The site on the putative septation protein SpoVG from Exiguobacterium sibiricum posed a mixed chemical problem. A binder had to accommodate a small polar loop and its flanking strands, beside a helical surface where hydrophobic side chains lay among charged ones. All structures and changes in binding described here came from computation, not experiment.

Target sequence: MNVTDVKIRRVVAEGRMKALASITLDHEFVVHDLRVIEGNSGLFVAMPSKRTQEGIFRDVAHPINALMRKKVEDSVLEAYAIREENGEASELELAALEATDPS

Starting antibody Fv: VH: QVQLVQSGAEVKKPGASVKVSCKASGYTSTFLYMHWVRQAPGQGLEWMGRILPVFGIPKYAPRLQDRVTMTRDTSTSTVYMELSSLRSEDTAVYYCARPAGRADPSTHGIDYWGQGTTVTVSS VL: DVVMTQSPLSLPVTLGQPASISCKSSQSLLDDDGNSILNWFQQRPGQSPRRLIYKASNRASGVPDRFSGSGSGTDFTLKISRVEAEDVGVYYCMQELYFPDTFGQGTRLEIK

Folding the sequences together gives this model.
């Protein structure tokens, strides 16, 4: 299973949360609300989660092995870095690509 | 396996500058901090600062911020620490260090250390 | 800056006996998730430091189980259940919750 597209949907200037992202798997399945977060060791990707009745956050979608977790995280972080290096030009290119896919 | 290989020992005169390199191999992520820590002879560890290599953004310990510069070259997986206006009290072993993997966001701190670079400042 | 205070600064120990090192911070090291962001490092003679403990009580990979960390907030302890000859060196606590990161003064462990 491969990450075939990454969309950096929103960039946040301040705080620990740096970006929201969506990924497409094998050109067929989209996962929304991945978050690029600055932690104590550097940048990482948090999976989409929801708060349970008990107040605990649980992932609604997540990789089940280390290889897939690395693919997801590396893909999202690389897309975030490219966007931050290239600024508005990269934003326009990503926005144009998003316009061809309703998900 | 990650290895951090630092540049060789240096002897400098007071008032000079020194630039120490740290090359990561067998690695690794530009999304993890690289730290610099020094240790004067017979003394404890002093944190000097960190750099996020992907963007080249450093944060420096306030005591050193006027004299320290941290940079990187992502094409060679190398980070640099430069200390200017050297004094005899800057004689120390200088270490680069980084955290272990990103797959576990509960992992913190500094796990992999370079071999150290001895800088001697003498007249 | 957060001041990290270790005691004792020198710790002579008989082989096979337990050792205990205290570290106190000038501020609470609890983060928003309830974790204490406190590390312990070991530096053997002539070597680079290595991490023993992270988040106050978690052993780093490859660290023998005779090493354990405890404590929360401002008061922390590193314990060695049975000191071995290879445990000789200097031990440092370090906080990384507040900028800048700061180390304790170090505790020199020696075999008597």
């Amino acid at each position: 299973m491969n990450v075939t597209d990454v969309k950096i949907r929103r960039v946040v200037a301040e705080g620990r949360m740096k970006a929201l992202a969506s990924i497409t798997l094998d050109h067929e399945f989209v996962v929304h609300d991945l978050r690029v977060i600055e932690g104590n060791s550097g940048l990482f990707v948090a999976m989409p989660s929801k708060r349970t009745q008990e107040g605990i956050f649980r992932d609604v979608a997540h990789p089940i092995n280390a290889l897939m977790r690395k693919k997801v995280e590396d893909s999202v972080l690389e897309a975030y870095a490219i966007r931050e290096e290239n600024g508005e030009a990269s934003e326009l290119e990503l926005a144009a690509l998003e316009a061809t896919d309703p998900s | 396996q990650v290895q951090l290989v630092q540049s060789g020992a240096e002897v400098k005169k007071p008032g000079a500058s020194v630039k120490v390199s740290c090359k990561a191999s067998g690695y690794t992520s530009t999304f993890l901090y690289m730290h610099w820590v020094r240790q004067a002879p017979g003394q404890g560890l002093e944190w000097m600062g960190r750099i996020l290599p992907v963007f080249g953004i450093p944060k420096y310990a306030p005591r050193l911020q006027d004299r320290v510069t941290m940079t990187r070259d992502t094409s060679t997986s190398t980070v640099y620490m430069e200390l200017s206006s050297l004094r005899s009290e800057d004689t120390a072993v200088y270490y680069c260090a980084r955290p272990a993997g990103r797959a576990d966001p509960s992992t913190h701190g500094i796990d992999y250390w370079g071999q150290g670079t001895t800088v001697t400042v003498s007249s | 800056d957060v001041v990290m205070t270790q005691s004792p600064l020198s710790l002579p120990v008989t082989l096979g006996q337990p050792a205990s090192i205290s570290c106190k911070s000038s501020q609470s090291l609890l983060d928003d998730d309830g974790n204490s962001i406190l590390n312990w490092f070991q530096q053997r003679p002539g070597q680079s430091p290595r991490r023993l403990i992270y988040k106050a009580s978690n052993r780093a990979s490859g660290v023998p189980d005779r090493f354990s960390g405890s404590g929360s907030g401002t008061d922390f302890t590193l314990k060695i259940s049975r000191v071995e000859a290879e445990d000789v060196g200097v031990y440092y606590c370090m906080q990384e919750l507040y900028f800048p990161d700061t180390f304790g003064q170090g505790t020199r462990l020696e075999i008597k």

Numbering is sequential along each chain. Antibody residues are marked VH or VL, and unmarked residues belong to the target. Initially, VH F31 and VH Y33 made backbone hydrogen bonds with L43 and S41, respectively, while VH F55 rested on the helical surface.

Trial 1 combined VH I57T, VH H108Q and VL E96M. The histidine had hydrogen-bonded to N40, the glutamate had grazed it, and the isoleucine had no stable contact. Predicted affinity rose, and this variant became the running best. VH Q108 only brushed S41, and VL M96 only brushed N40, so the contacts did not explain the gain or single out a substitution.

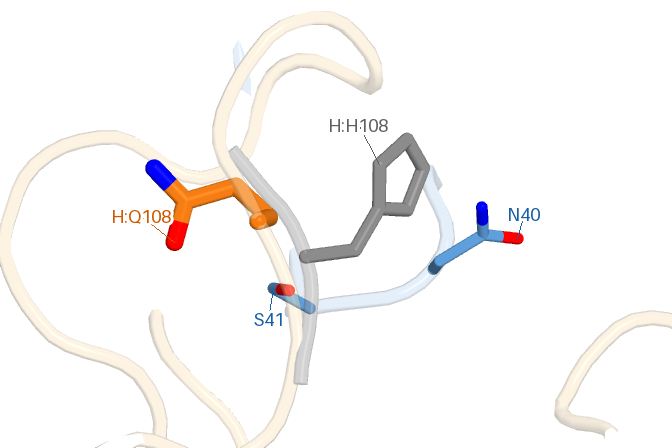
VH H108Q is shown near N40 and S41, with the old side chain gray, the new one orange and target residues blue. Throughout, dashed lines are the polar contacts of just the one model drawn; the description keeps to bonds found in a majority of the models.

Trial 2 tested VH T107D, at a position without persistent target contact. The substitution was predicted to be tolerated, without advantage, and was not kept. The aspartate skimmed S41, probably too lightly for its charge to matter.

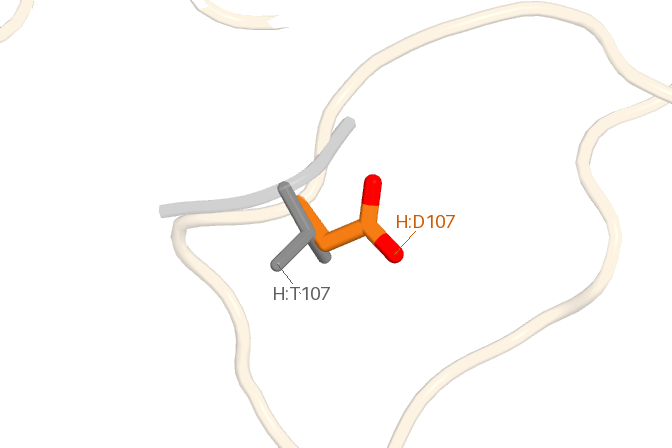
VH T107D is shown, with no target residue near enough to draw.

Trial 3 introduced VH D104L, VH G109L and VL L97Q. The aspartate had lain against F44, the glycine backbone had hydrogen-bonded to S41, and the leucine had no lasting contact. Predicted affinity was essentially unchanged, and the running best stood. VH L104 still met F44. VH L109 lost the bond to S41, but the VH Q108 backbone gained one, possibly compensating.

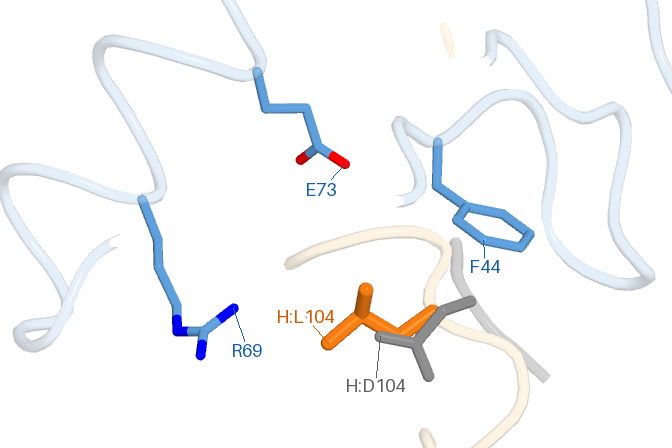
VH D104L is shown with F44, R69 and E73.

In trial 4, VH Q108Y replaced the glutamine that brushed S41. The modelled interaction was about as strong as before, so glutamine stayed. The tyrosine packed against N40, a gain perhaps offset by the loss of VH Y33 packing on E38 and of the bond from VH G109 to S41.

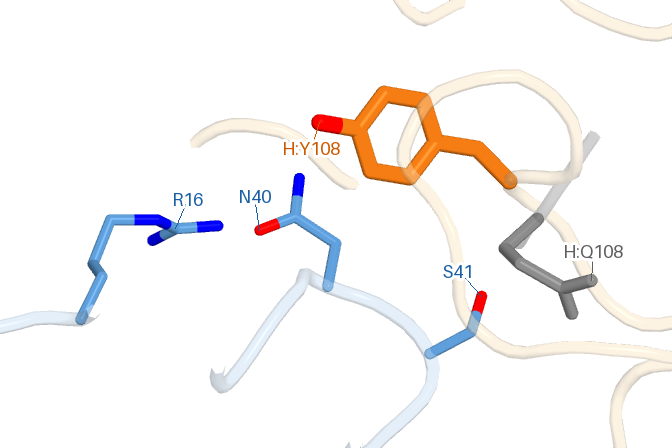
VH Q108Y is shown with R16, N40 and S41.

Trial 5 combined VH L32Q, VH Y33Q and VH D104W. The leucine had grazed S41 and G42, and the aspartate had touched F44. The tyrosine had packed against E38, N40, S41 and G42 and hydrogen-bonded to E38 and S41. This variant was predicted to bind far worse and was discarded. It could not be placed reliably on the target. Losing the ring that covered the loop was a plausible cause, though not an isolated one.

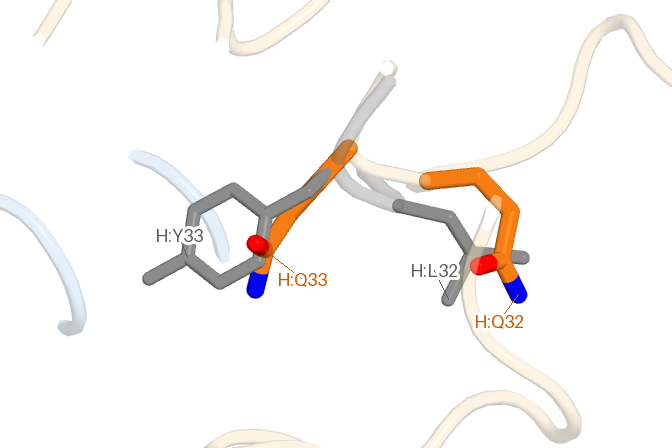
VH Y33Q and VH L32Q are shown with the old binder overlaid on the new pose and no target residue within drawing range.

Trial 6 made VH L32R and VH A103R, with the reversion VL M96E. The alanine had nestled against the stretch from S41 to F44, whereas the leucine had lightly touched S41 and G42, and the methionine N40. Predicted affinity fell sharply, and the set was dropped. VH R32 formed a salt bridge with E73 and a hydrogen bond to the L43 backbone, and VL E96 bonded to N40, but VH R103 found no stable partner. Arginine may have been too large for the alanine's place, and the reversion may have undone part of the earlier gain.

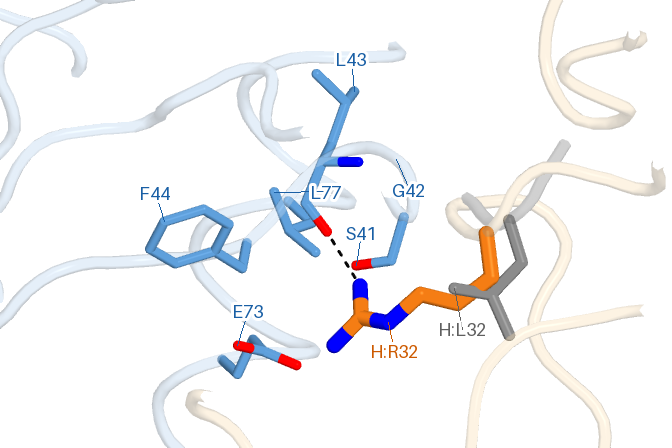
VH L32R is shown with S41, G42, L43, F44, E73 and L77.

Trial 7 joined VH F55L, VH P99A and VH Q108I. The phenylalanine had covered Y80, A81 and E84, the proline had packed against S41, and the glutamine had brushed it. The combination was computed to be roughly neutral and was not retained. VH L55 lost A81 and VH A99 loosened from S41, but VH V54 reached A81 and VH I108 met N40, which may have balanced the losses.

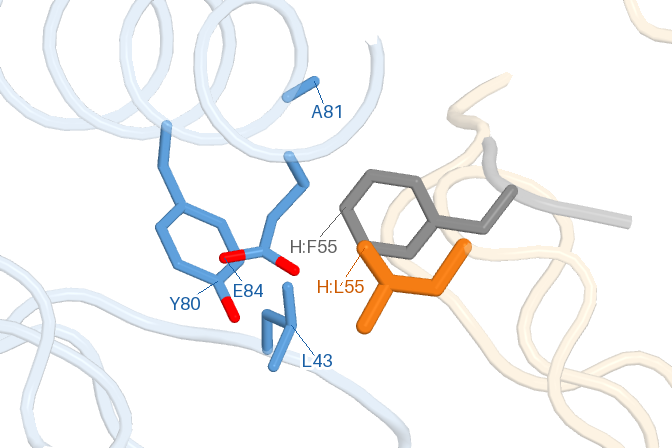
VH F55L is shown with L43, Y80, A81 and E84.

Trial 8 comprised VH Y33K, VH P99Y and VH R102D. The tyrosine had spanned the loop from E38 to G42, the proline had met S41, and the arginine had lain against the like-charged R69. The modelled interaction became much weaker, and the variant was rejected. No dependable pose emerged. Disrupted packing around S41 may have outweighed any relief of charge repulsion.

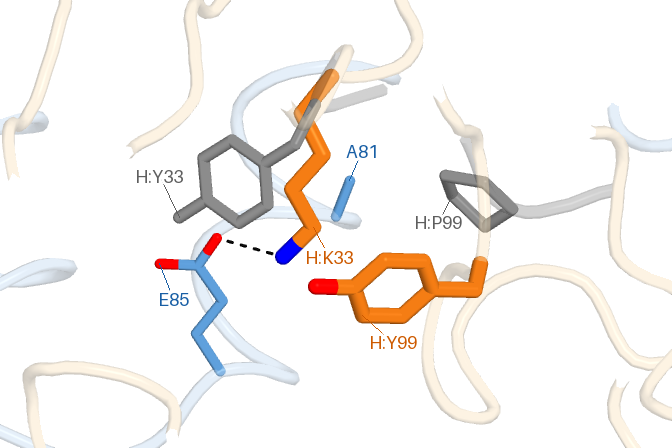
VH Y33K and VH P99Y are shown with A81 and E85, with the old binder overlaid on the new pose.

Trial 9 tested VH F31I, VH Y33L and VH R102K. The phenylalanine had packed against L43, L77 and A81, the tyrosine against the loop, and the arginine against R69. The set was predicted to be severely damaging and was not kept. Its binding geometry was again uncertain. Aliphatic side chains may have been poor substitutes for the broad rings, and leucine lacked a hydroxyl to offer E38.

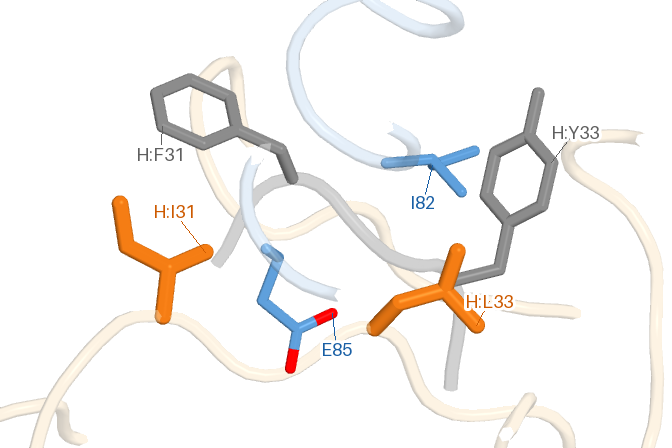
VH Y33L and VH F31I are shown with I82 and E85, with the old binder overlaid on the new pose.

In trial 10, VL L97N replaced a leucine with no sustained target contact. Predicted affinity rose slightly, making this the running best. The asparagine made no stable contact either, leaving the small gain unexplained.

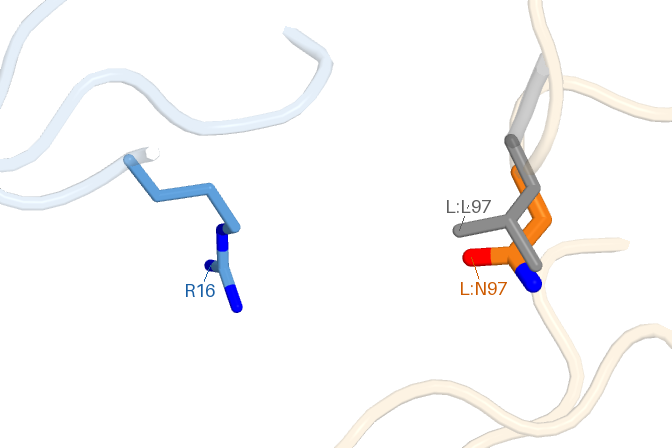
VL L97N is shown with R16.

Trial 11 combined VH T30N, VH A103F and VH S106G. Of the old residues, only the alanine had engaged the target, from S41 to F44. The variant was predicted to bind worse and was set aside. VH F103 lay instead against R69, K70 and E73, while VH D104 and VH P105 lost F44, suggesting that CDR-H3 had shifted in response to the larger ring or the flexible glycine.

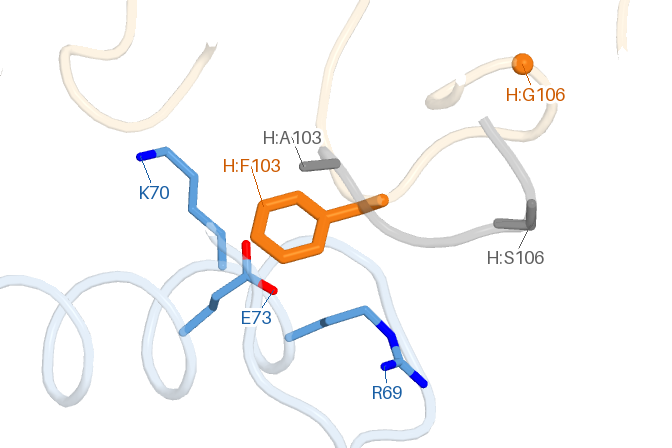
VH A103F and VH S106G are shown with R69, K70 and E73, with the old binder overlaid on the new pose.

Trial 12 introduced VH T107D, VH D111M and VL Y98I. The threonine had grazed S41, and the other two had no persistent contacts. The modelled interaction got stronger, and all three entered the running best. Their contacts were unchanged, although VH L32 settled against S41 and VH A103 drew away from the target. The benefit was probably indirect. Because VH T107D alone had been neutral on an earlier background, the other substitutions or the combination seemed the likelier source.

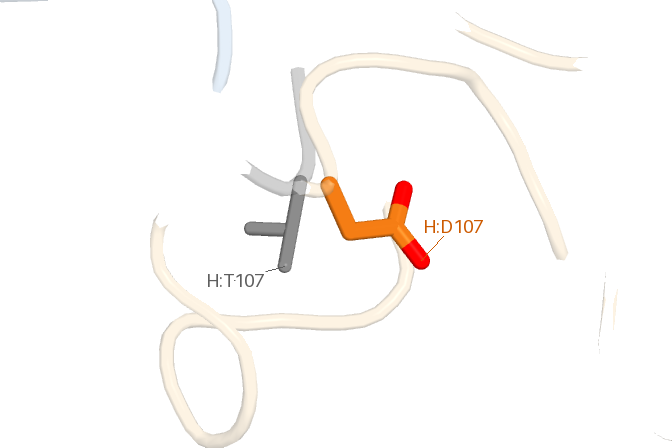
VH T107D is shown, with no target residue close enough to include.

Trial 13 paired VH F55L and VH P99A with VL S36N. The phenylalanine had rested on Y80, A81 and E84 and the proline on S41, while the serine had no stable contact. Predicted affinity fell steeply, and the running best stood. VH L55 kept only A81, VH A99 still met S41, and VH F31 lost its packing against L43 and A81. Reduced hydrophobic coverage was a possible cause. However, both VH substitutions had been tolerated in trial 7, so the accompanying substitution or the background probably mattered.

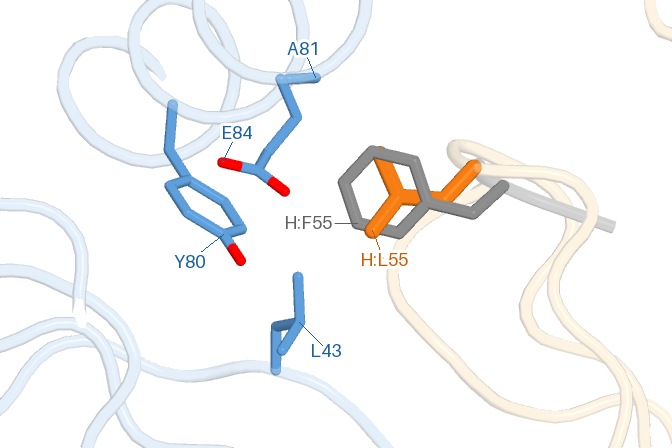
VH F55L is shown beside L43, Y80, A81 and E84.

Trial 14 made VH T30N, VH A103F and the reversion VL N97L, at positions that by then all lacked steady contacts. The combination was computed to be unfavorable and was dropped. VH F103 met K70, VL L97 grazed N40, and VH R102 gained a salt bridge with D74 while nearing the like-charged K70. Meanwhile VH Y27 lost K70 and VH F31 lost A81. The added ring may have displaced existing packing, but its effect was not isolated.

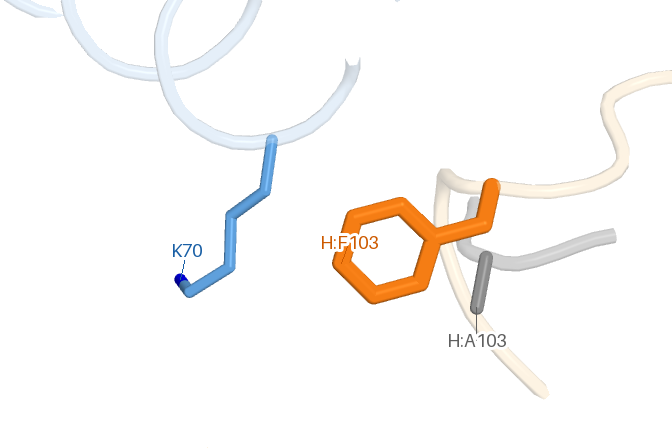
VH A103F is shown with K70.

The best design overall came from trial 12. It carried VH I57T, VH T107D, VH H108Q and VH D111M, with VL E96M, VL L97N and VL Y98I. It was predicted to bind far better than the starting design, with moderate confidence in the modelled interface.

Final sequence: VH: QVQLVQSGAEVKKPGASVKVSCKASGYTSTFLYMHWVRQAPGQGLEWMGRILPVFGTPKYAPRLQDRVTMTRDTSTSTVYMELSSLRSEDTAVYYCARPAGRADPSDQGIMYWGQGTTVTVSS VL: DVVMTQSPLSLPVTLGQPASISCKSSQSLLDDDGNSILNWFQQRPGQSPRRLIYKASNRASGVPDRFSGSGSGTDFTLKISRVEAEDVGVYYCMQMNIFPDTFGQGTRLEIK

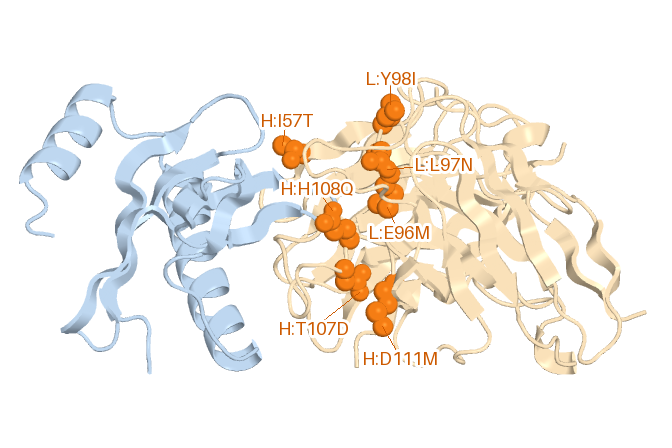
The final complex is shown with the target pale blue, the binder pale orange and side chains that differ from the start as orange spheres.

The predictions favored an interface carried by VH aromatic residues: VH Y33 across the loop and hydrogen-bonded to E38, VH F31 against L43, L77, E78 and A81, and VH F55 over Y80, A81 and E84. Backbone hydrogen bonds to S41 and L43 accompanied this packing, with nonpolar support from VH L32, VH L52 and VH P99. Predicted gains came from peripheral positions, for reasons the contacts left unclear. Every set that replaced VH Y33 or put a bulky residue at VH A103 lowered predicted affinity, although neither change was tested alone, and shrinking VH F55 and VH P99 was tolerated in only one of two settings. The predictions therefore favored keeping the three rings, keeping VH A103 small, and not trading existing packing for new salt bridges.